# Designing a minibinder for a Helicobacter YceI-like protein

A phenylalanine in a loop sits at the middle of this site on a lipid/polyisoprenoid-binding YceI-like domain-containing protein from Helicobacter. We approach it with a helical minibinder of 84 residues. Every structure and every effect described here comes from a computed model of the interface, not from measurement.

The target: MLHTKARHKGFGQRGTLEKIFHSLICALLLMTTQAYSATHQGNLSLSEDSHIGFKATKFGFVSIDGVFKDFSGNLKLDTTNNIINLSGEVKIASVFTDNKKRDAHLLESDFLDVKAYPTSRFMMTKYERLEEQKDDKHIKGKVYGELNLHGVTLPLVLDSMLNINTLELTLKGEINIKDFGIEGSKMNSDRIELHIKTFWK

The starting binder: DDDDDDDDSNEELIDRLEALFNALPENTVKRIIERLQRESRRNPSESQREKQRQLLMVLEEAVKNDEERRLFNELKEFIKSQQQ

In silico complex, binder last:
């Protein structure tokens, strides 16, 4: 370290930057020979084809499927396709269950309260890759993170499945709306299943 | 474009159930929902027809006045029409 610092002072900062630039070019050339293992490196953005879905239960057994149509997110993978960053955001006003009356009610103060809480966000804090894989194209894991919903931030664990060829990332989990201070209705189960299918570009 | 008759029938079922449950006393609604949730967990592979039969049995026991009975009868006729 000390010898390296002294030599850099001798060349000035511009000379040091030129050496760094040539080193980056050489590293890029070497990485092209290993491009197969690094094809999905870097920041990826959430595709519009993604499905940020949920399943609610009403009357004890009736399923209601919903999605959020307006969303964004970021994904970063390392060279071995471990998730190193994952985040997402939805606009609550974009909720869609294919019933206009129900969609409007979900935005009211007894449910999502869109006027007070216009967005919901998830941010990964830890990724755990499971050792067992189905095949060479899929990676199972657990995504640990924090969900902000209805003004409350709580830990959430999602089961993940990444297709390394298509960059489809499936996330599954569940929440309890009462943990988030959501009143809901006596007709609805407090348990909401999360069914998220994302594509990254 | 997989929005077929089953999706419309499910929303009609939900609407009729909401109307009836809104007419019932709140403690009655809570008790009914808890019972239906328990039975669904115990029999996860149970058919929708059997779940609807159980629903009608529980609701028939709970309705007491003319408004509740009218809503129940409309629900029952709707469910019967979907099975024909």
């Amino acid at each position: 370290m000390l010898h390296t610092k002294a030599r850099h002072k001798g060349f000035g900062q511009r000379g040091t930057l030129e050496k760094i630039f040539h080193s980056l070019i050489c590293a890029l050339l070497l990485m092209t020979t290993q491009a197969y293992s690094a094809t999905h490196q870097g920041n990826l953005s959430l595709s519009e084809d993604s499905h940020i879905g949920f399943k609610a239960t009403k009357f004890g057994f009736v399923s209601i499927d919903g999605v959020f149509k307006d969303f964004s997110g970021n994904l970063k993978l390392d060279t071995t396709n471990n998730i190193i960053n994952l985040s997402g955001e939805v606009k609550i006003a974009s909720v869609f269950t294919d019933n206009k009356k129900r969609d409007a009610h979900l935005l009211e103060s007894d449910f999502l309260d869109v006027k007070a809480y216009p967005t919901s966000r998830f941010m990964m804090t830890k990724y755990e890759r499971l050792e067992e894989q189905k095949d060479d194209k899929h990676i199972k894991g657990k995504v640990y993170g924090e969900l902000n919903l209805h003004g409350v931030t709580l830990p959430l664990v999602l089961d993940s499945m990444l297709n390394i060829n298509t960059l489809e990332l499936t996330l599954k989990g569940e929440i309890n709306i009462k943990d988030f201070g959501i009143e809901g209705s006596k007709m609805n189960s407090d348990r909401i299943e999360l069914h998220i299918k994302t594509f990254w570009k | 474009d997989d929005d077929d008759d089953d999706d419309d029938s499910n929303e009609e079922l939900i609407d009729r159930l909401e109307a009836l449950f809104n007419a019932l006393p709140e403690n009655t609604v809570k008790r009914i929902i808890e019972r239906l949730q328990r039975e669904s967990r115990r029999n996860p592979s149970e058919s929708q027809r059997e779940k609807q039969r159980q629903l009608l049995m529980v609701l028939e026991e709970a309705v007491k006045n003319d408004e509740e009975r009218r809503l129940f009868n409309e629900l029952k006729e709707f469910i019967k029409s979907q099975q024909q």

That phenylalanine is the target's F59, and the binder surrounds it with I14, L17, E18 and F21 from helix 1 and I33 from helix 2. Helix 3 rests against the target's F61. Each step mutates the best design so far and is compared with it.

1. Is the I14->Q + L36->D variant predicted to bind more strongly? No, it appears far weaker, and the model cannot place it reliably. The binder's I14 lay against the target's F59, V62 and I64, while L36, on helix 2, grazed F59 and G60. Polar groups are probably costly beside such a greasy patch, though either mutation could be responsible.

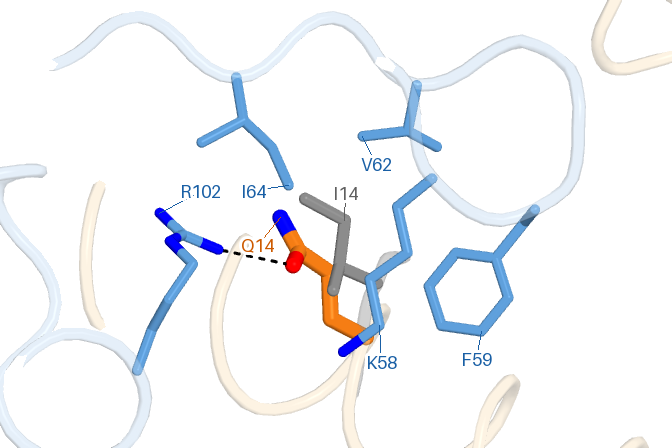
I14->Q beside the target's F59, V62 and I64, with the old side chain in gray, the new one in orange and target residues in blue. Dashes in these pictures mark polar contacts in a single prediction; the text follows the consensus of the predictions, so the two can differ.

2. What does E18->K + E26->D + K51->Q do to binding? It is predicted to impair it severely, leaving no dependable pose. The binder's E18 formed a salt bridge with the target's K58, so a lysine there plausibly turns attraction into repulsion. The contacts of E26 with the target's K186 and of K51 with its F61 may also suffer.

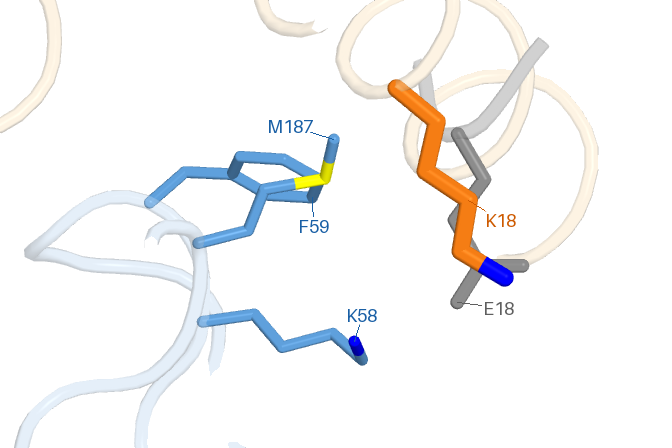
E18->K with the target's K58, F59 and M187.

3. If the best design so far acquires E18->W + K30->E + S40->W, which way does binding move? Sharply downward, the model suggests, and the docking becomes uncertain. Tryptophan cannot reproduce the salt bridge to the target's K58. On helix 2, K30 had no lasting contact, but S40 lay just beside the target's G60 and F61, where a large ring may not fit.

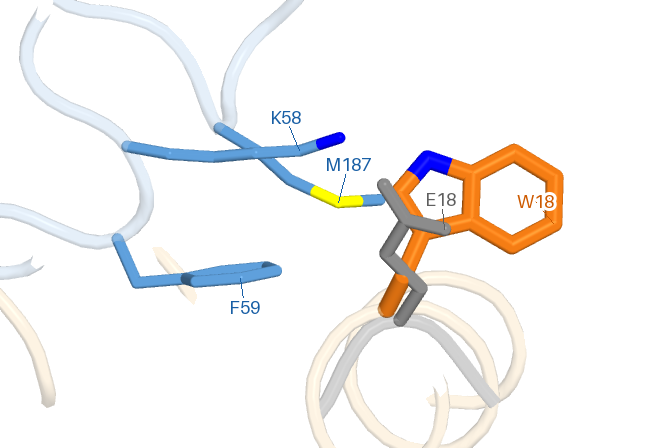
E18->W with the target's K58, F59 and M187.

4. Is I14->V + E26->K predicted to tighten binding? No, it appears weaker. Valine, one carbon shorter, still meets the target's F59 but no longer reaches V62 or I64. The new K26 only brushes the target's K186, which shares its charge. Lost hydrophobic contact and a poorer charge match could both contribute.

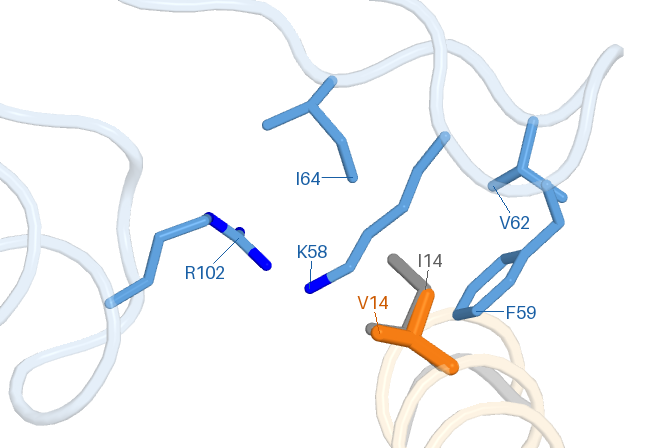
I14->V with the target's F59, V62 and I64.

5. How does N10->S + E11->D + E18->D affect binding? The prediction is essentially unchanged, so the starting design stays. Both shortened acids on helix 1 keep their salt bridges, D11 with the target's R102 and D18 with its K58. Gone are position 11's hydrogen bond to N99, position 18's packing against K58 and F59, and position 10's faint touch on V62 and S63. Charge seems to matter more than length for these acids.

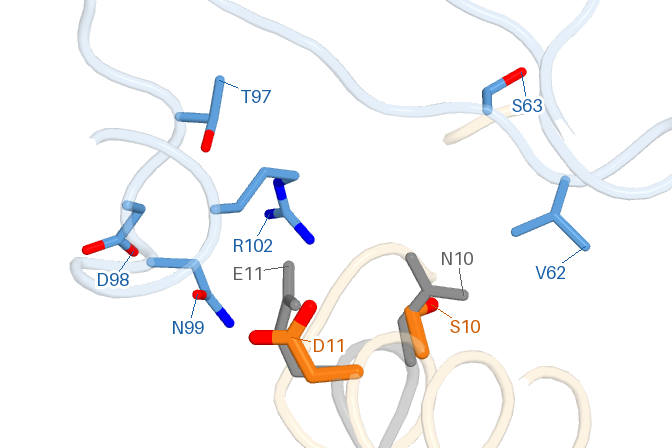
E11->D and N10->S near the target's V62, S63, N99 and R102.

6. Suppose the binder takes on E18->W + Q37->K + L55->R: where does binding go? Far downward, by prediction, with no trustworthy placement. The acid facing the target's K58 is again missing. Positive charges also replace Q37, which lay against the target's G60, and L55, a natural hydrophobic partner for its F61. Their separate effects cannot be told apart.

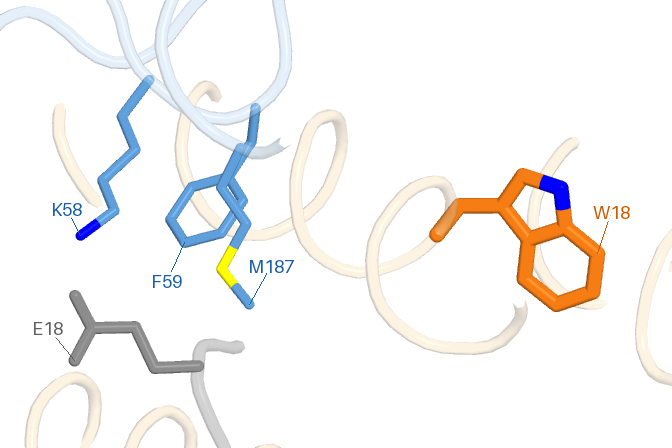
E18->W laid onto the earlier design's pose, with the target's K58, F59 and M187.

7. Is the N10->K + Q37->E variant expected to bind more strongly? Yes, it appears to, and it becomes the best design so far. Where N10 hardly reached the target, the longer lysine donates a hydrogen bond to the backbone of the target's S63. E37 keeps the contact with G60 and adds a hydrogen bond to the target's S189, whose hydroxyl suits a carboxylate. Either new bond, or both, may account for the gain.

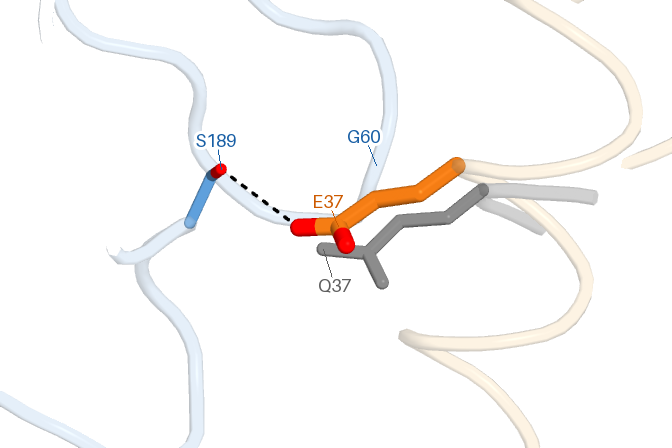
Q37->E with the target's G60 and S189.

8. What is the effect of E26->D + K51->Y? Predicted binding stays about level, and the pair is not kept. E26 only skims the target's K186 in the current design, whereas D26 forms a salt bridge with it. On helix 3, tyrosine loses the contact K51 had with the target's F61. The two changes may cancel, or neither may matter much.

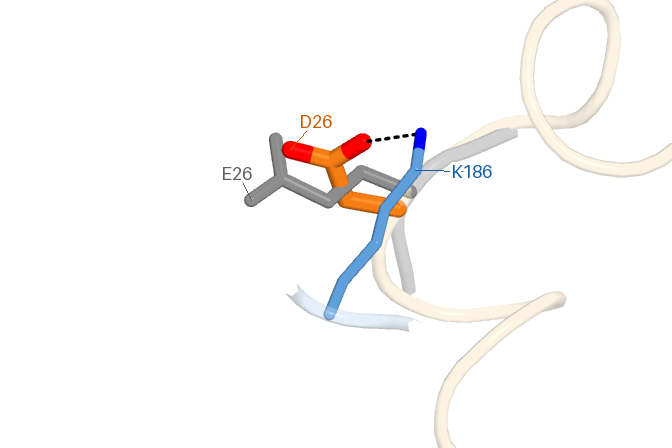
E26->D with the target's K186.

9. Which way would D7->H + E18->T + E37->Y push binding? Steeply downward, most likely, as the model finds no convincing pose. Replacing the binder's D7 removes a negative charge close to the target's D98, which looks helpful in principle. But threonine cannot form a salt bridge with the target's K58, and tyrosine displaces the carboxylate that bonded to its S189.

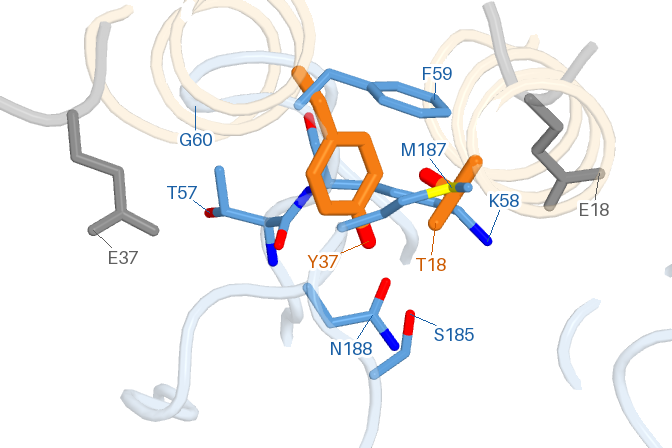
E18->T and E37->Y laid onto the earlier design's pose, with the target's K58, F59, G60 and M187.

10. Does K10->M + E26->W + V29->Y give a stronger predicted binder? No, it appears much weaker. On helix 2, W26 leans on the target's K186. Y29 keeps valine's contact with K186, bonds to its backbone and reaches M187. Yet methionine cannot make K10's hydrogen bond to the target's S63, and the binder's E18 stops packing against K58. The added bulk may shift the binder at the expense of helix 1.

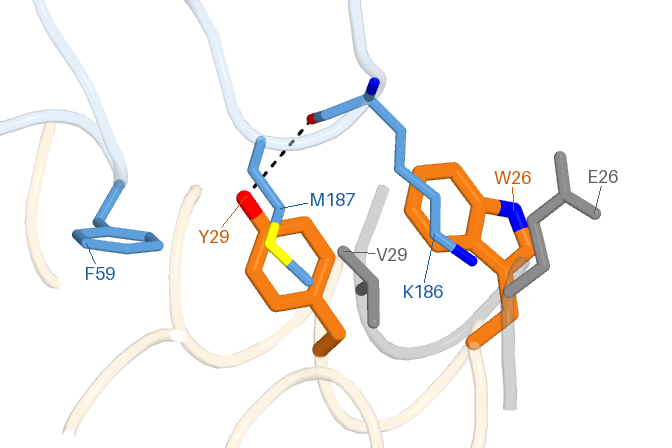
V29->Y and E26->W with the target's F59, K186 and M187.

11. What does L17->S + F21->V + L36->I do to binding? It impairs it heavily in the prediction, although the contacts hardly show why. S17 and V21 still touch the target's F59, and V21 keeps M187 and gains a backbone hydrogen bond to K186. I36 settles against the target's G60, and E26 against K186. Perhaps the smaller residues at 17 and 21 cover F59 less completely or support the binder's fold less well.

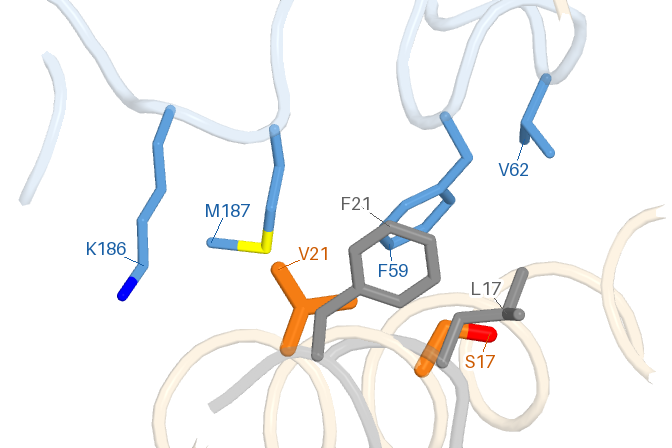
F21->V and L17->S with the target's F59, V62, K186 and M187.

12. If the best design so far gains K30->R + I33->V + E61->K, where does binding head? Upward, the model suggests, and all three mutations are carried forward. V33 meets the target's F59 and M187 just as isoleucine did. The binder's positions 30 and 61, on helices 2 and 3, make no lasting target contact before or after. The contacts leave this gain unexplained.

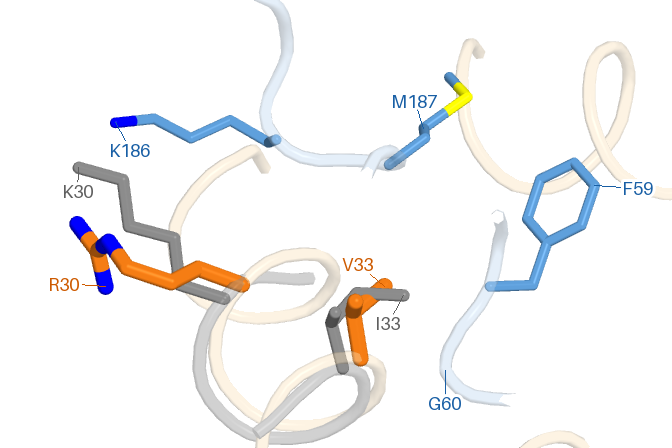
I33->V and K30->R with the target's F59, G60, K186 and M187.

13. Is L17->M + E18->R + F21->L predicted to strengthen binding? No, it appears far weaker, with no reliable arrangement of the two proteins. All three positions lay against the target's F59. Methionine and leucine stay hydrophobic but change shape, while arginine sets a positive charge opposite the target's K58. That reversal is a likely culprit, though it is not tested alone.

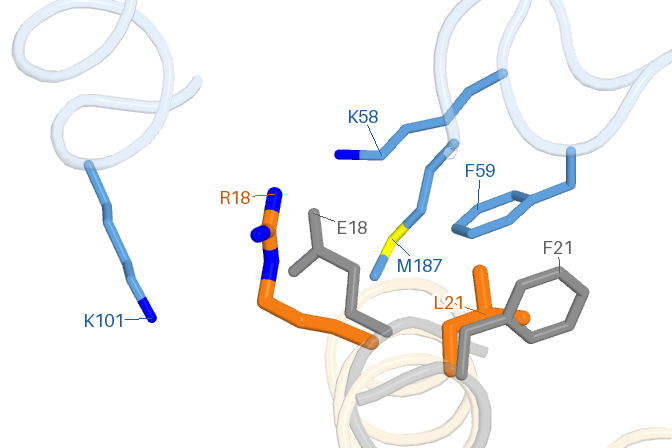
E18->R and F21->L laid onto the earlier design's pose, with the target's K58, F59 and M187.

14. How does binding respond to L36->R + S40->A + L55->N? It is predicted to weaken. R36 presses on the target's G60, A40 loses serine's light contacts, and N55 still touches the target's F61, though a polar amide probably suits that ring less than leucine. Nearby, the binder's E37 trades packing on G60 for S189, and K51 leaves F61 while L17 and Q48 engage it. This reshuffling apparently makes a poorer fit.

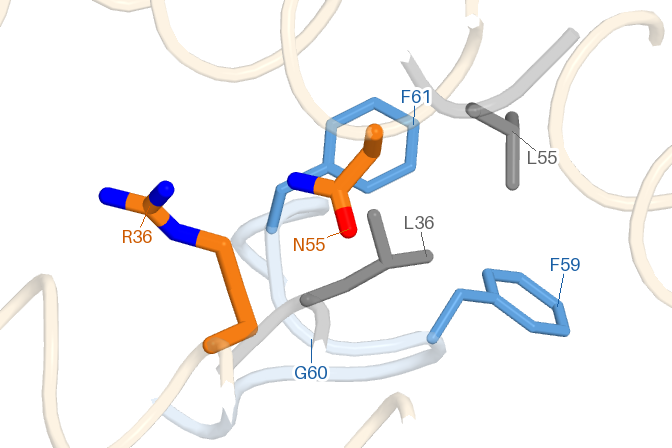
L36->R and L55->N with the target's F59, G60 and F61.

15. With N22->Y + V33->W + Q52->I, which way does binding go? Far downward, according to the model. Y22 turns a slight touch on the target's M187 into packing, and I52 meets its F61 as glutamine did. W33 keeps F59 but loses M187, spreading instead to G60, N188 and S189. Tryptophan may be too large for this spot, though the contacts alone do not settle it.

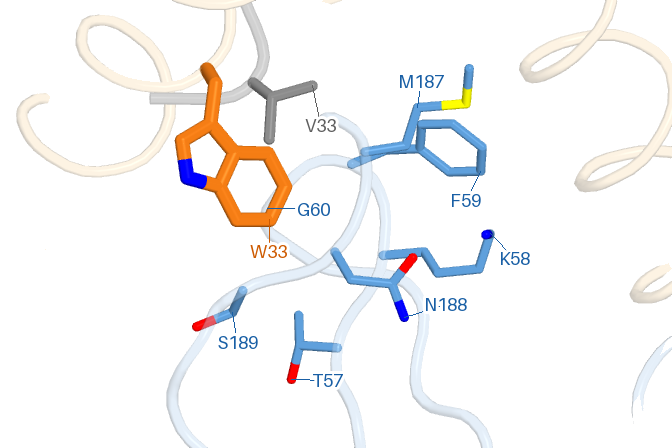
V33->W with the target's F59, G60, M187, N188 and S189.

The best design overall comes from step 12 and carries N10->K + K30->R + I33->V + Q37->E + E61->K. Its modelled interface is confident, and it is predicted to bind far better than the start.

Its sequence: DDDDDDDDSKEELIDRLEALFNALPENTVRRIVERLERESRRNPSESQREKQRQLLMVLEKAVKNDEERRLFNELKEFIKSQQQ

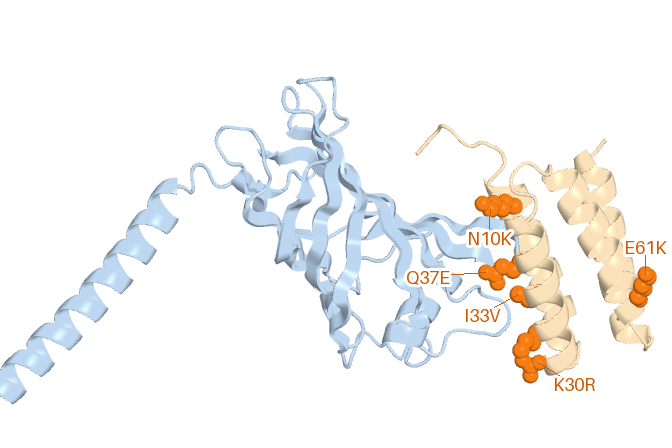
The final complex, with the target in pale blue, the binder in pale orange and side chains that differ from the start as orange spheres.

What does this target want? The predictions favor hydrophobic cover for its F59, supplied by the binder's I14, L17, F21 and V33. Isoleucine at 14 also reaches the target's V62 and I64, while F21 and V33 meet its M187. The target's F61 is served by helix 3, through L55, K51 and Q52.

Around this core, they favor an acid at binder position 18 for the target's K58: every variant without one loses its pose, though always alongside other mutations. An acid at 11 suits the target's R102, and lysine at 10 with glutamate at 37 supplies hydrogen bonds to its S63 backbone and S189. Since mutations come in groups, the cautions are inferences: avoid positive charge at 18, smaller or polar residues at 14, 17, 21 and 55, and bulky aromatics at 29 and 33, even when they add contacts.